# Shaping a minibinder for an HD domain-containing protein

The target is an HD domain-containing protein: MGLTEEAQQLAERLVKPLGRRWKHVQAVALRASQIDHAVAPSDRGTLVAAAWLHDIGYSSDIGHTRFHPLDGARYLKQEGWQATVVNLVAHHSGARFEAIERGMSAELGEFPFEDSPLLDALVTADLTTGPGGESVTYDERISEILSRYPADDPVHRTWVKAAPILRKSIERTEVRLAA

The starting binder: MTQDEWKELFIILHSINEALVEEYNEIKAKGSDSDKDLRRMEILLRRIKILEVEMLKVLEEMAQ

Structure prediction before any mutation:
């Protein structure tokens, strides 16, 4: 069984019970496969696998810290998944900024951070896909995230600060797709 | 400072913090309980917490 098929099966088991989030995850994986030429050919399977797995930390079966990038990455490492997939799940989207907001950068640092085309592409797939799987612009996605959380919530505080920086990940991916 | 200067400062602070976090987790992974290693981990964690606060300040300036 290939890497992406194993990732899809695990994501289905852990995330499908969550309903709308399963629709989101399926759409992110599809978007990742549609933009995979923004990364090296040898990384395309890794990108799509990480897209399938990026939200597994929300599963009640594995979520322990209420910080899903950390919980997901810890589970995948425990289960023997390749480091590149684990590290992408750990640092997907706003994770490094949310860790700073929560005072958890040491814990998240159990997984190396790499500012890479692979991470940029995963961020792009996640942040142009709405919570129910709908195709959205980055601005629409950020507005939706901010509307879901009170202003003093760590997620809201994170995204107000992180949005300008993460836009650059999307812009870099778009440049690579156009090359 | 300009928005580009604030962004550059964040990138620098984040890079420094990533180096501290890497060293902290390397020592932690050894499982050592030597006084030297435990003191180093304490110093690193204290510096990491300081940098988290400073990075939040820089991020707040960028968001304005």
């Amino acid at each position: 069984m290939g890497l992406t098929e194993e990732a899809q099966q695990l994501a289905e088991r852990l995330v499908k019970p969550l309903g709308r989030r399963w629709k989101h995850v399926q759409a992110v994986a599809l978007r990742a496969s549609q933009i995979d030429h923004a990364v090296a050919p040898s990384d395309r399977g890794t990108l799509v696998a990480a897209a399938w797995l990026h939200d597994i930390g929300y599963s009640s079966d594995i979520g322990h810290t209420r910080f899903h990038p950390l919980d997901g990455a810890r589970y995948l490492k425990q289960e023997g998944w390749q480091a590149t997939v684990v590290n992408l799940v750990a640092h997907h989207s706003g994770a490094r900024f949310e860790a700073i907001e929560r005072g958890m950068s040491a814990e998240l640092g159990e997984f190396p951070f790499e500012d890479s085309p692979l991470l940029d592409a995963l961020v792009t797939a996640d942040l142009t896909t709405g919570p129910g799987g709908e195709s959205v612009t980055y601005d629409e996605r950020i507005s939706e995230i901010l509307s879901r959380y009170p202003a003093d919530d760590p997620v809201h505080r994170t995204w107000v600060k992180a949005a300008p920086i993460l836009r650059k990940s999307i812009e870099r991916t778009e440049v690579r797709l156009a090359a | 400072m300009t928005q580009d200067e604030w962004k550059e400062l964040f990138i620098i602070l984040h890079s420094i913090n990533e180096a501290l976090v890497e060293e902290y987790n390397e020592i932690k992974a050894k499982g050592s309980d030597s006084d030297k290693d435990l003191r180093r981990m304490e110093i690193l964690l204290r510096r990491i917490k300081i940098l988290e606060v400073e990075m939040l300040k820089v991020l707040e300036e960028m968001a304005q």

Nothing here has been measured in a lab: the structures and the effects on binding are all computed predictions.

## The two binder helices

What does K7→R + N17→Y + E60→Q do to the starting design? On the binder's first helix, K7 sits near the similarly charged target K168, and N17 hydrogen-bonds to target S105. On the second, E60 grazes target K161.

Prediction: The trio is expected to diminish binding sharply, leaving the start as the running best. No reliable bound arrangement emerges. A bulky tyrosine may not fit where asparagine meets S105, but the mutations are not separated here.

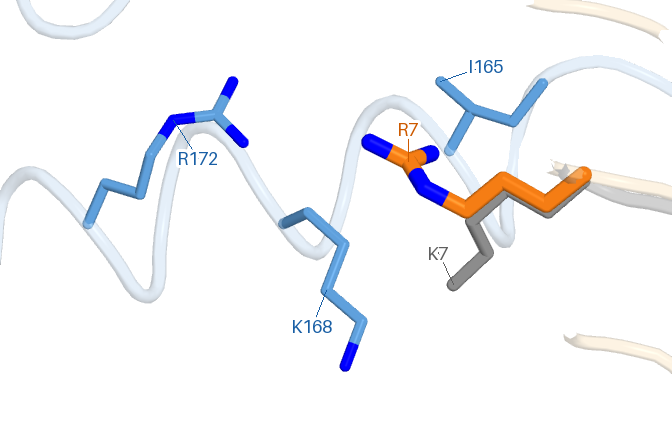
K7→R overlaid on the starting pose near target I165, K168 and R172, with the old side chain gray, the new one orange and target residues blue. Here and below, any dashes link polar atoms that lie close in one sampled model; some don't hold up in repeat predictions, and the text doesn't count them.

How does F10→I + N25→V + L56→H fare? Binder F10 rests on target F97, I100 and I165. Binder N25 hydrogen-bonds to the backbone of target A106 and G109 and touches E110, while binder L56 lies against target I100 and E101.

Prediction: Modelled binding is greatly diminished, and the variant is dropped. The binder cannot be placed with confidence. Losing an aromatic ring, losing a hydrogen-bonding amide or introducing histidine could each contribute.

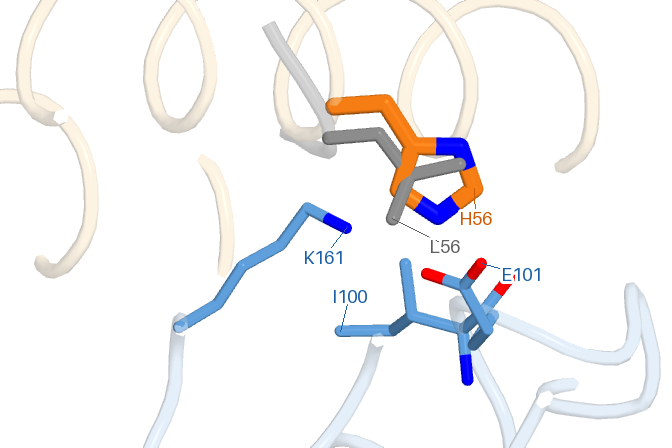
L56→H overlaid on the starting pose, beside target I100, E101 and K161.

What about E18→Q alone? This first-helix glutamate only brushes F113, in a target loop.

Prediction: The mutation is predicted to boost binding, and it enters the running best. Binder Q18 now settles against F113. Glutamine keeps glutamate's reach without its charge, which probably makes it a better neighbor for an aromatic ring.

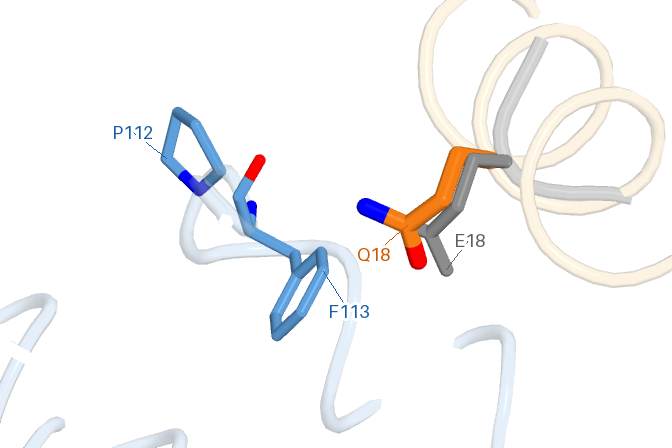
E18→Q beside target P112 and F113.

What happens with L56→E? The binder's leucine contacts I100 and E101 on a target helix.

Prediction: This change is computed to diminish binding severely, so leucine stays. The complex has no dependable pose. The likely trouble is a negative charge placed beside both the greasy I100 and the negative E101.

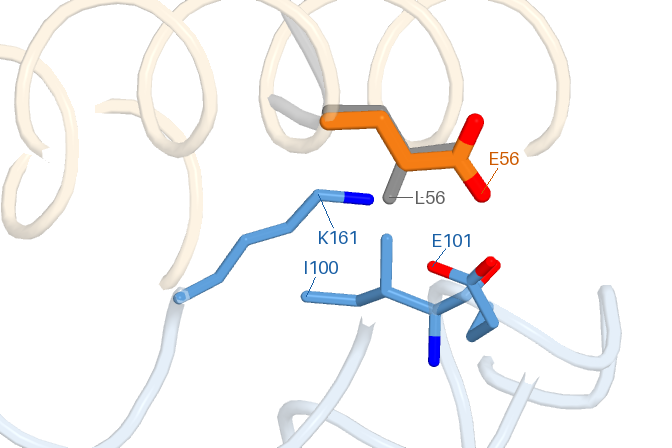
L56→E overlaid on the running best's pose, near target I100, E101 and K161.

## Along the first helix

Does D4→K matter? D4, near the binder's N-terminus, has no consistent contact with the target.

Prediction: Lysine is expected to diminish binding greatly and is not kept. It finds no consistent partner either, so the contacts do not explain the result. Repulsion from nearby target K168 is one possibility.

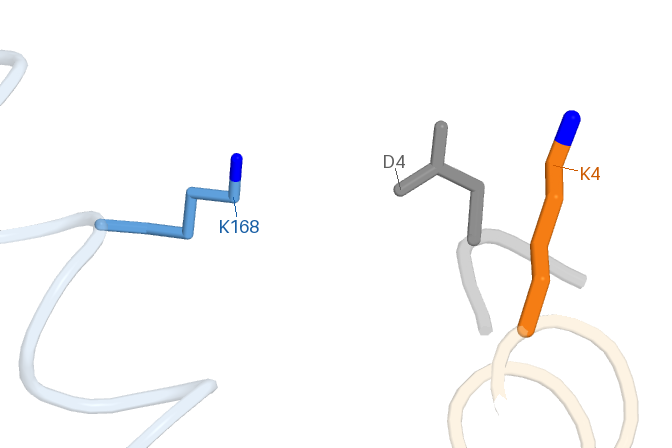
D4→K with target K168.

And D4→Q? The same binder aspartate, with no regular target partner, becomes a neutral amide.

Prediction: Modelled binding is essentially unchanged, and D4 remains. Glutamine also makes no lasting contact. Together, the two variants suggest that losing the negative charge here is tolerable, whereas adding a positive one is costly.

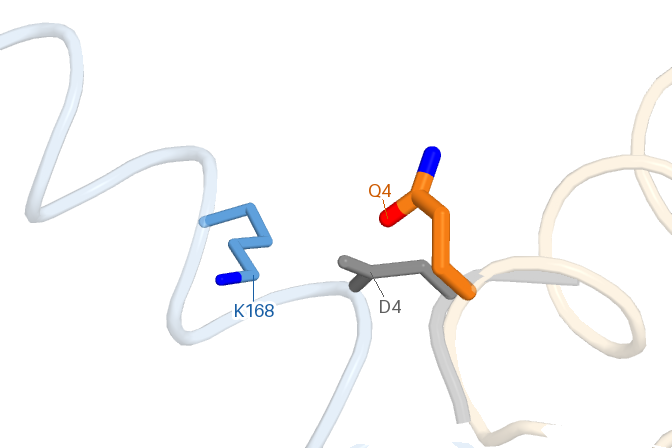
D4→Q with target K168.

What comes of V21→A? The binder's valine sits against A106 and G109 on a target helix.

Prediction: Alanine is predicted to boost binding substantially, and it joins Q18 in the running best. Binder A21 still touches G109, while binder I48, on the second helix, now reaches A106. Target alanine and glycine offer almost no side chain to pack around, so trimming the branched valine plausibly lets the helices sit closer.

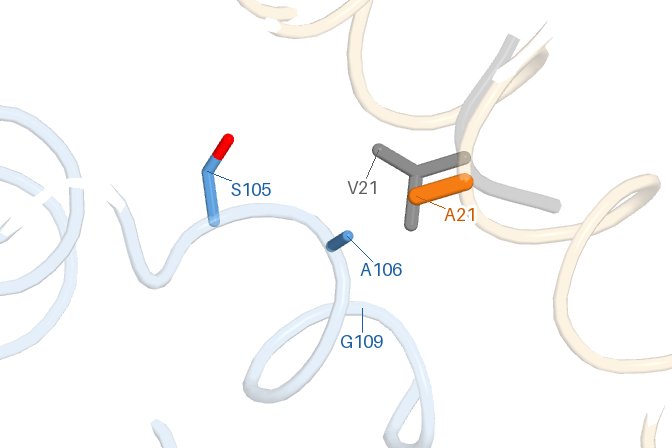
V21→A facing target S105, A106 and G109.

## Facing target I100 and I165

What is the effect of E22→L + K49→L + L56→K? Binder E22 skims target G109, binder K49 hydrogen-bonds to the backbone of target G103, and binder L56 leans on target I100 and E101.

Prediction: The combination is expected to diminish binding, so the running best holds. Binder L22 picks up target P112, but L49 has no stable partner and K56 retains only target I100. Elsewhere, binder Y24 loses target A106, and binder E52 gains a hydrogen bond to the backbone of target M104. Binder K7 shifts away from target R172 toward I165 and K168. The lost G103 bond or the new charge beside I100 may outweigh the gains.

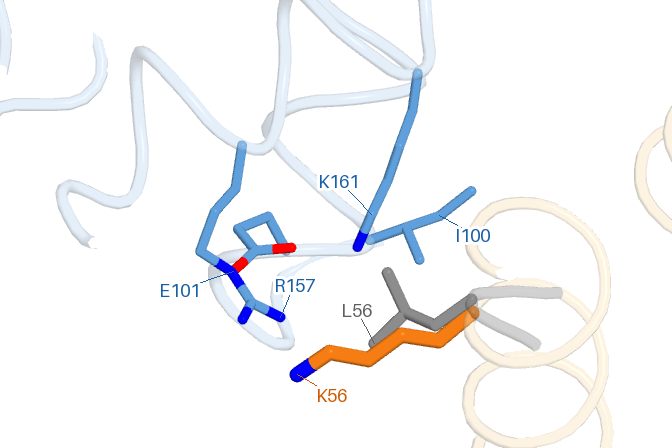
L56→K among target I100, E101, R157 and K161.

Where does K7→I + D35→E + M62→V lead? In the running best, binder K7 lies near another positive residue, target R172. Binder D35 has no regular target contact, and binder M62 touches target I165.

Prediction: Together these are computed to boost binding, and all three are carried forward. Binder I7 nestles against target I165 and K168, binder V62 meets target P164 and I165, and E35 stays out of contact. Binder D4 also gains a salt bridge to K168. Replacing charge repulsion with compact hydrophobic packing is a reasonable explanation, although no single mutation can take the credit.

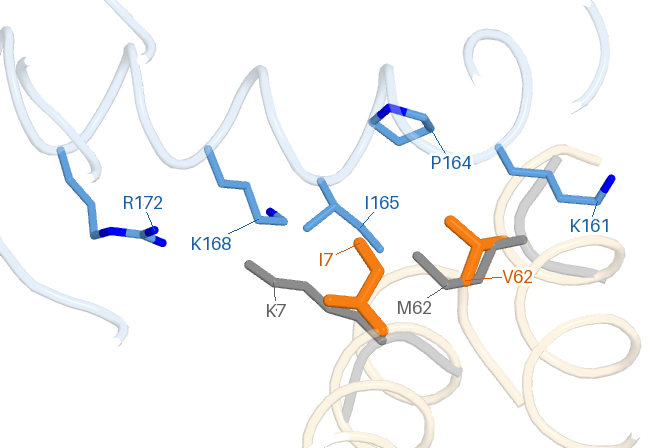
K7→I + M62→V near target K161, P164, I165, K168 and R172.

How about S15→K + E22→M + L56→S? Binder S15 has no steady partner, and binder E22 grazes target G109. Binder L56 now contacts target K161 as well as I100 and E101.

Prediction: Expected binding stays about level, and the mutations are not adopted. Binder K15 remains unengaged and M22 still only grazes G109. Binder S56 exchanges leucine's packing for a hydrogen bond to K161, which may be a roughly even trade.

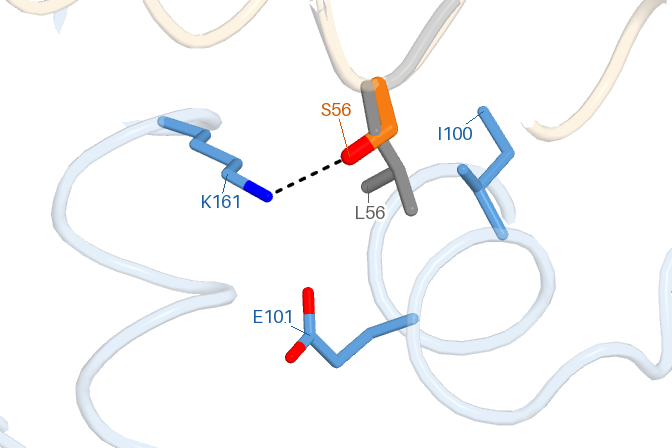
L56→S in the combined variant, with target I100, E101 and K161.

What does L56→S do by itself? Again the binder gives up the leucine lying against target I100, E101 and K161.

Prediction: There is little change in computed binding, so the running best keeps L56. Serine again hydrogen-bonds to K161. This position apparently does not require a large hydrophobic residue, which suggests that glutamate's penalty comes from its charge more than from the missing leucine.

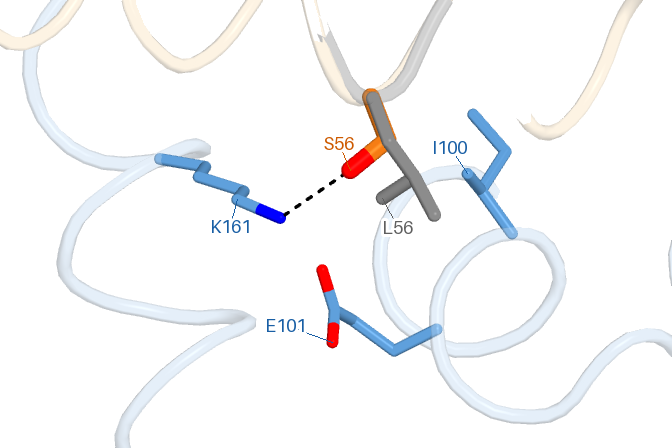
L56→S alone, with target I100, E101 and K161.

## Around target G103 and S105

How does the interface respond to K49→R? The binder's lysine donates a hydrogen bond to the backbone of G103, in a target loop.

Prediction: Binding is predicted to hold steady, and K49 is retained. Arginine makes the same bond, so either long, positive donor seems able to reach this backbone carbonyl.

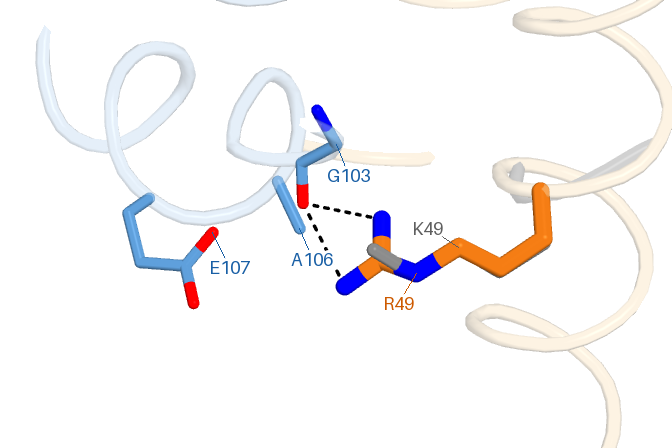
K49→R near target G103, A106 and E107.

What follows from A21→S + K49→A + E52→Q? Binder A21 touches target G109, and binder K49 bonds to target G103. Binder E52 lies against target I100, G103 and S105, hydrogen-bonding to both the backbone and the side chain of S105.

Prediction: The set is expected to diminish binding steeply and is discarded. No trustworthy pose is available to inspect. Alanine cannot supply lysine's hydrogen bond, glutamine is a weaker acceptor than glutamate, and serine adds polarity to a close contact. Any of these might be responsible.

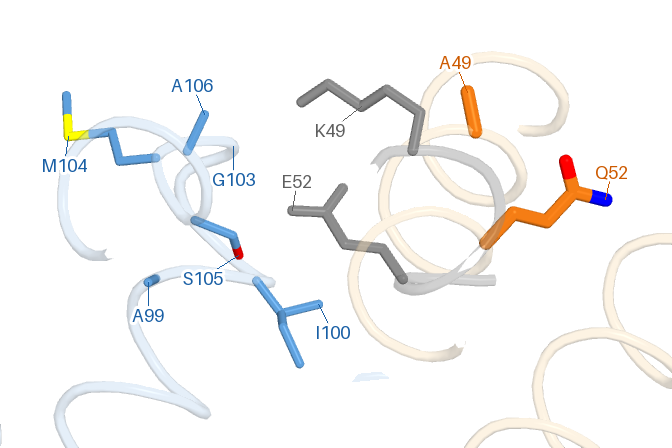
E52→Q + K49→A beside target I100, G103, M104, S105 and A106.

## Around target F97, F113 and K161

What does L59→D bring? This leucine on the binder's second helix spans target F97 and K161.

Prediction: Aspartate is modelled to diminish binding, so L59 stays. Binder D59 keeps K161 but loses F97. Binder Y24 and L56 also lose target A106 and K161, respectively. Meanwhile, binder Q18 and E22 form hydrogen bonds to the backbone of target F111 and F113, and E22 touches target P112. These additions apparently do not repay the loss of hydrophobic cover on F97.

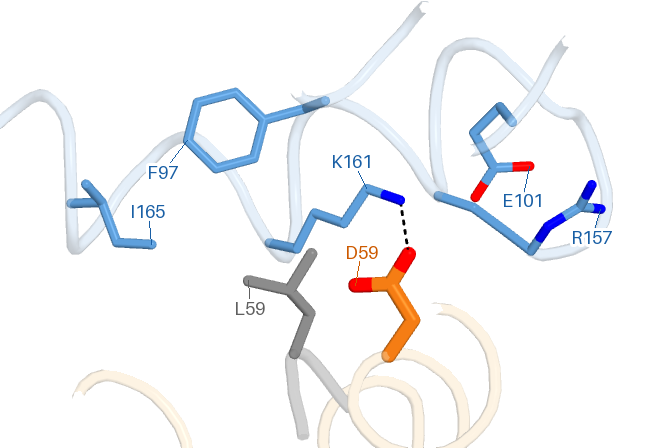
L59→D among target F97, E101, R157, K161 and I165.

What if aromatic rings are introduced through I7→W + H14→Y + V62→F? Binder I7 contacts target I165 and K168, binder H14 contacts target R96 and F113, and binder V62 contacts target P164 and I165.

Prediction: Computed binding is much the same, and the running best stands. Binder W7 meets target F97 and I165, Y14 adds target I100, and F62 keeps valine's partners. Binder A63 also reaches target K161. However, the binder loses D4's salt bridge, F10's contact with I165 and Q18's with F113. The larger rings seem to displace about as much as they add.

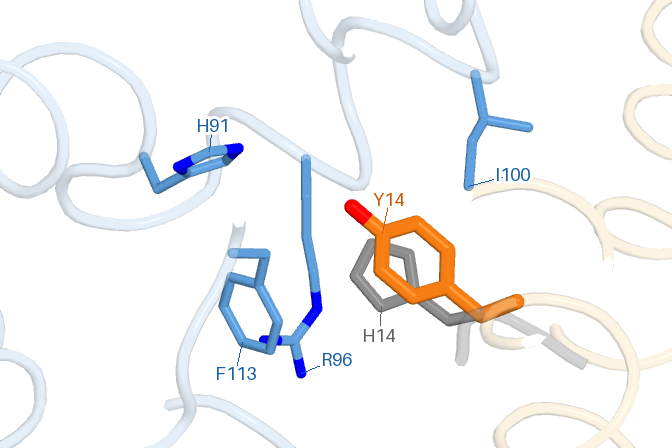
H14→Y surrounded by target H91, R96, I100 and F113.

What does E60→Q do on its own? In the running best, binder E60 rests against target K161.

Prediction: Modelled binding barely moves, and E60 is kept. Glutamine only brushes K161, suggesting that this contact contributes little. It also points toward R7 or Y17 as the problem in the first variant, although the surrounding design differs.

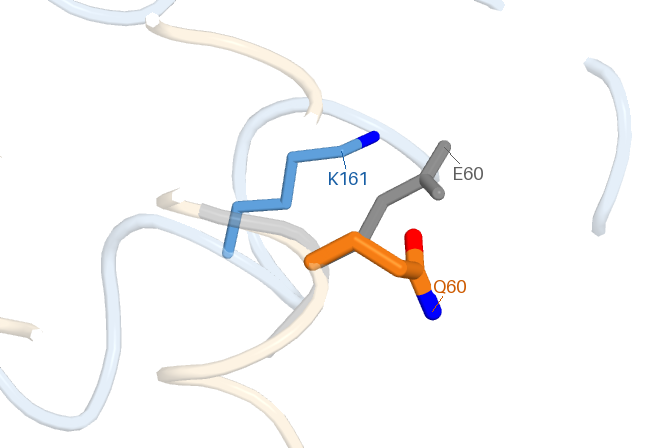
E60→Q next to target K161.

How does F10→R + Y24→Q + A63→E turn out? Binder F10 sits among target F97, I100 and I165, binder Y24 lies on target A106, and binder A63 touches target V160.

Prediction: These mutations are predicted to diminish binding drastically, and none is kept. The binder's placement becomes uncertain. Each puts a polar or charged group against a nonpolar surface. Arginine in the hydrophobic cluster is a natural suspect, but it is not tested alone.

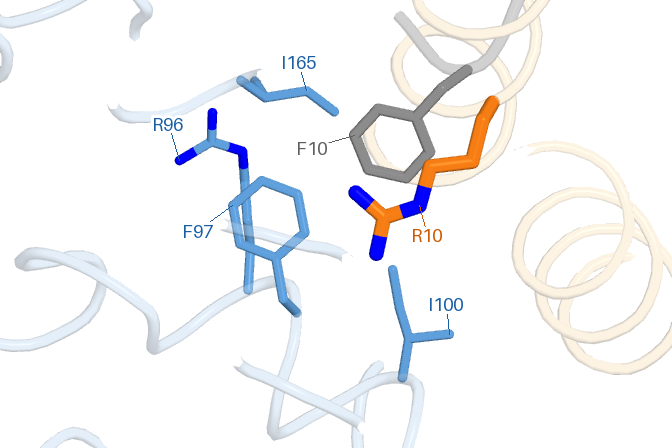
F10→R overlaid on the running best's pose, near target R96, F97, I100 and I165.

## The whole interface

The best design overall carries K7→I + E18→Q + V21→A + D35→E + M62→V. Together these are predicted to boost binding greatly over the start, and the interface is confidently modelled.

Its sequence: MTQDEWIELFIILHSINQALAEEYNEIKAKGSDSEKDLRRMEILLRRIKILEVEMLKVLEEVAQ

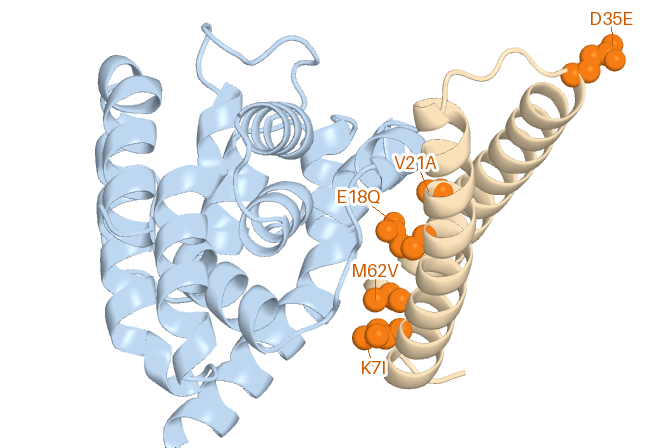
The final complex, with the target pale blue, the binder pale orange and the side chains that differ from the start as orange spheres.

The predictions favor a binder that covers target F97, I100 and I165 with hydrophobic side chains, supplied here by I7, F10, M55, L59 and V62. Leucine at binder position 59 has direct support from a single mutation, while the case for the others rests on contacts or combined changes. Larger aromatics at binder positions 7, 14 and 62, tried together, offer no net gain.

Opposite target A106 and G109, the predictions favor a small alanine at binder position 21. Beside target F113, they prefer neutral glutamine to glutamate at binder position 18. The binder's hydrogen-bonding residues also look worth preserving: N17 and E52 for target S105, N25 for the backbone of target A106 and G109, and lysine or arginine at position 49 for target G103. Binder position 56 accepts either leucine for packing or serine for a hydrogen bond.

What the predictions most clearly disfavor is misplaced charge on the binder: glutamate at position 56, aspartate at position 59 and lysine at position 4.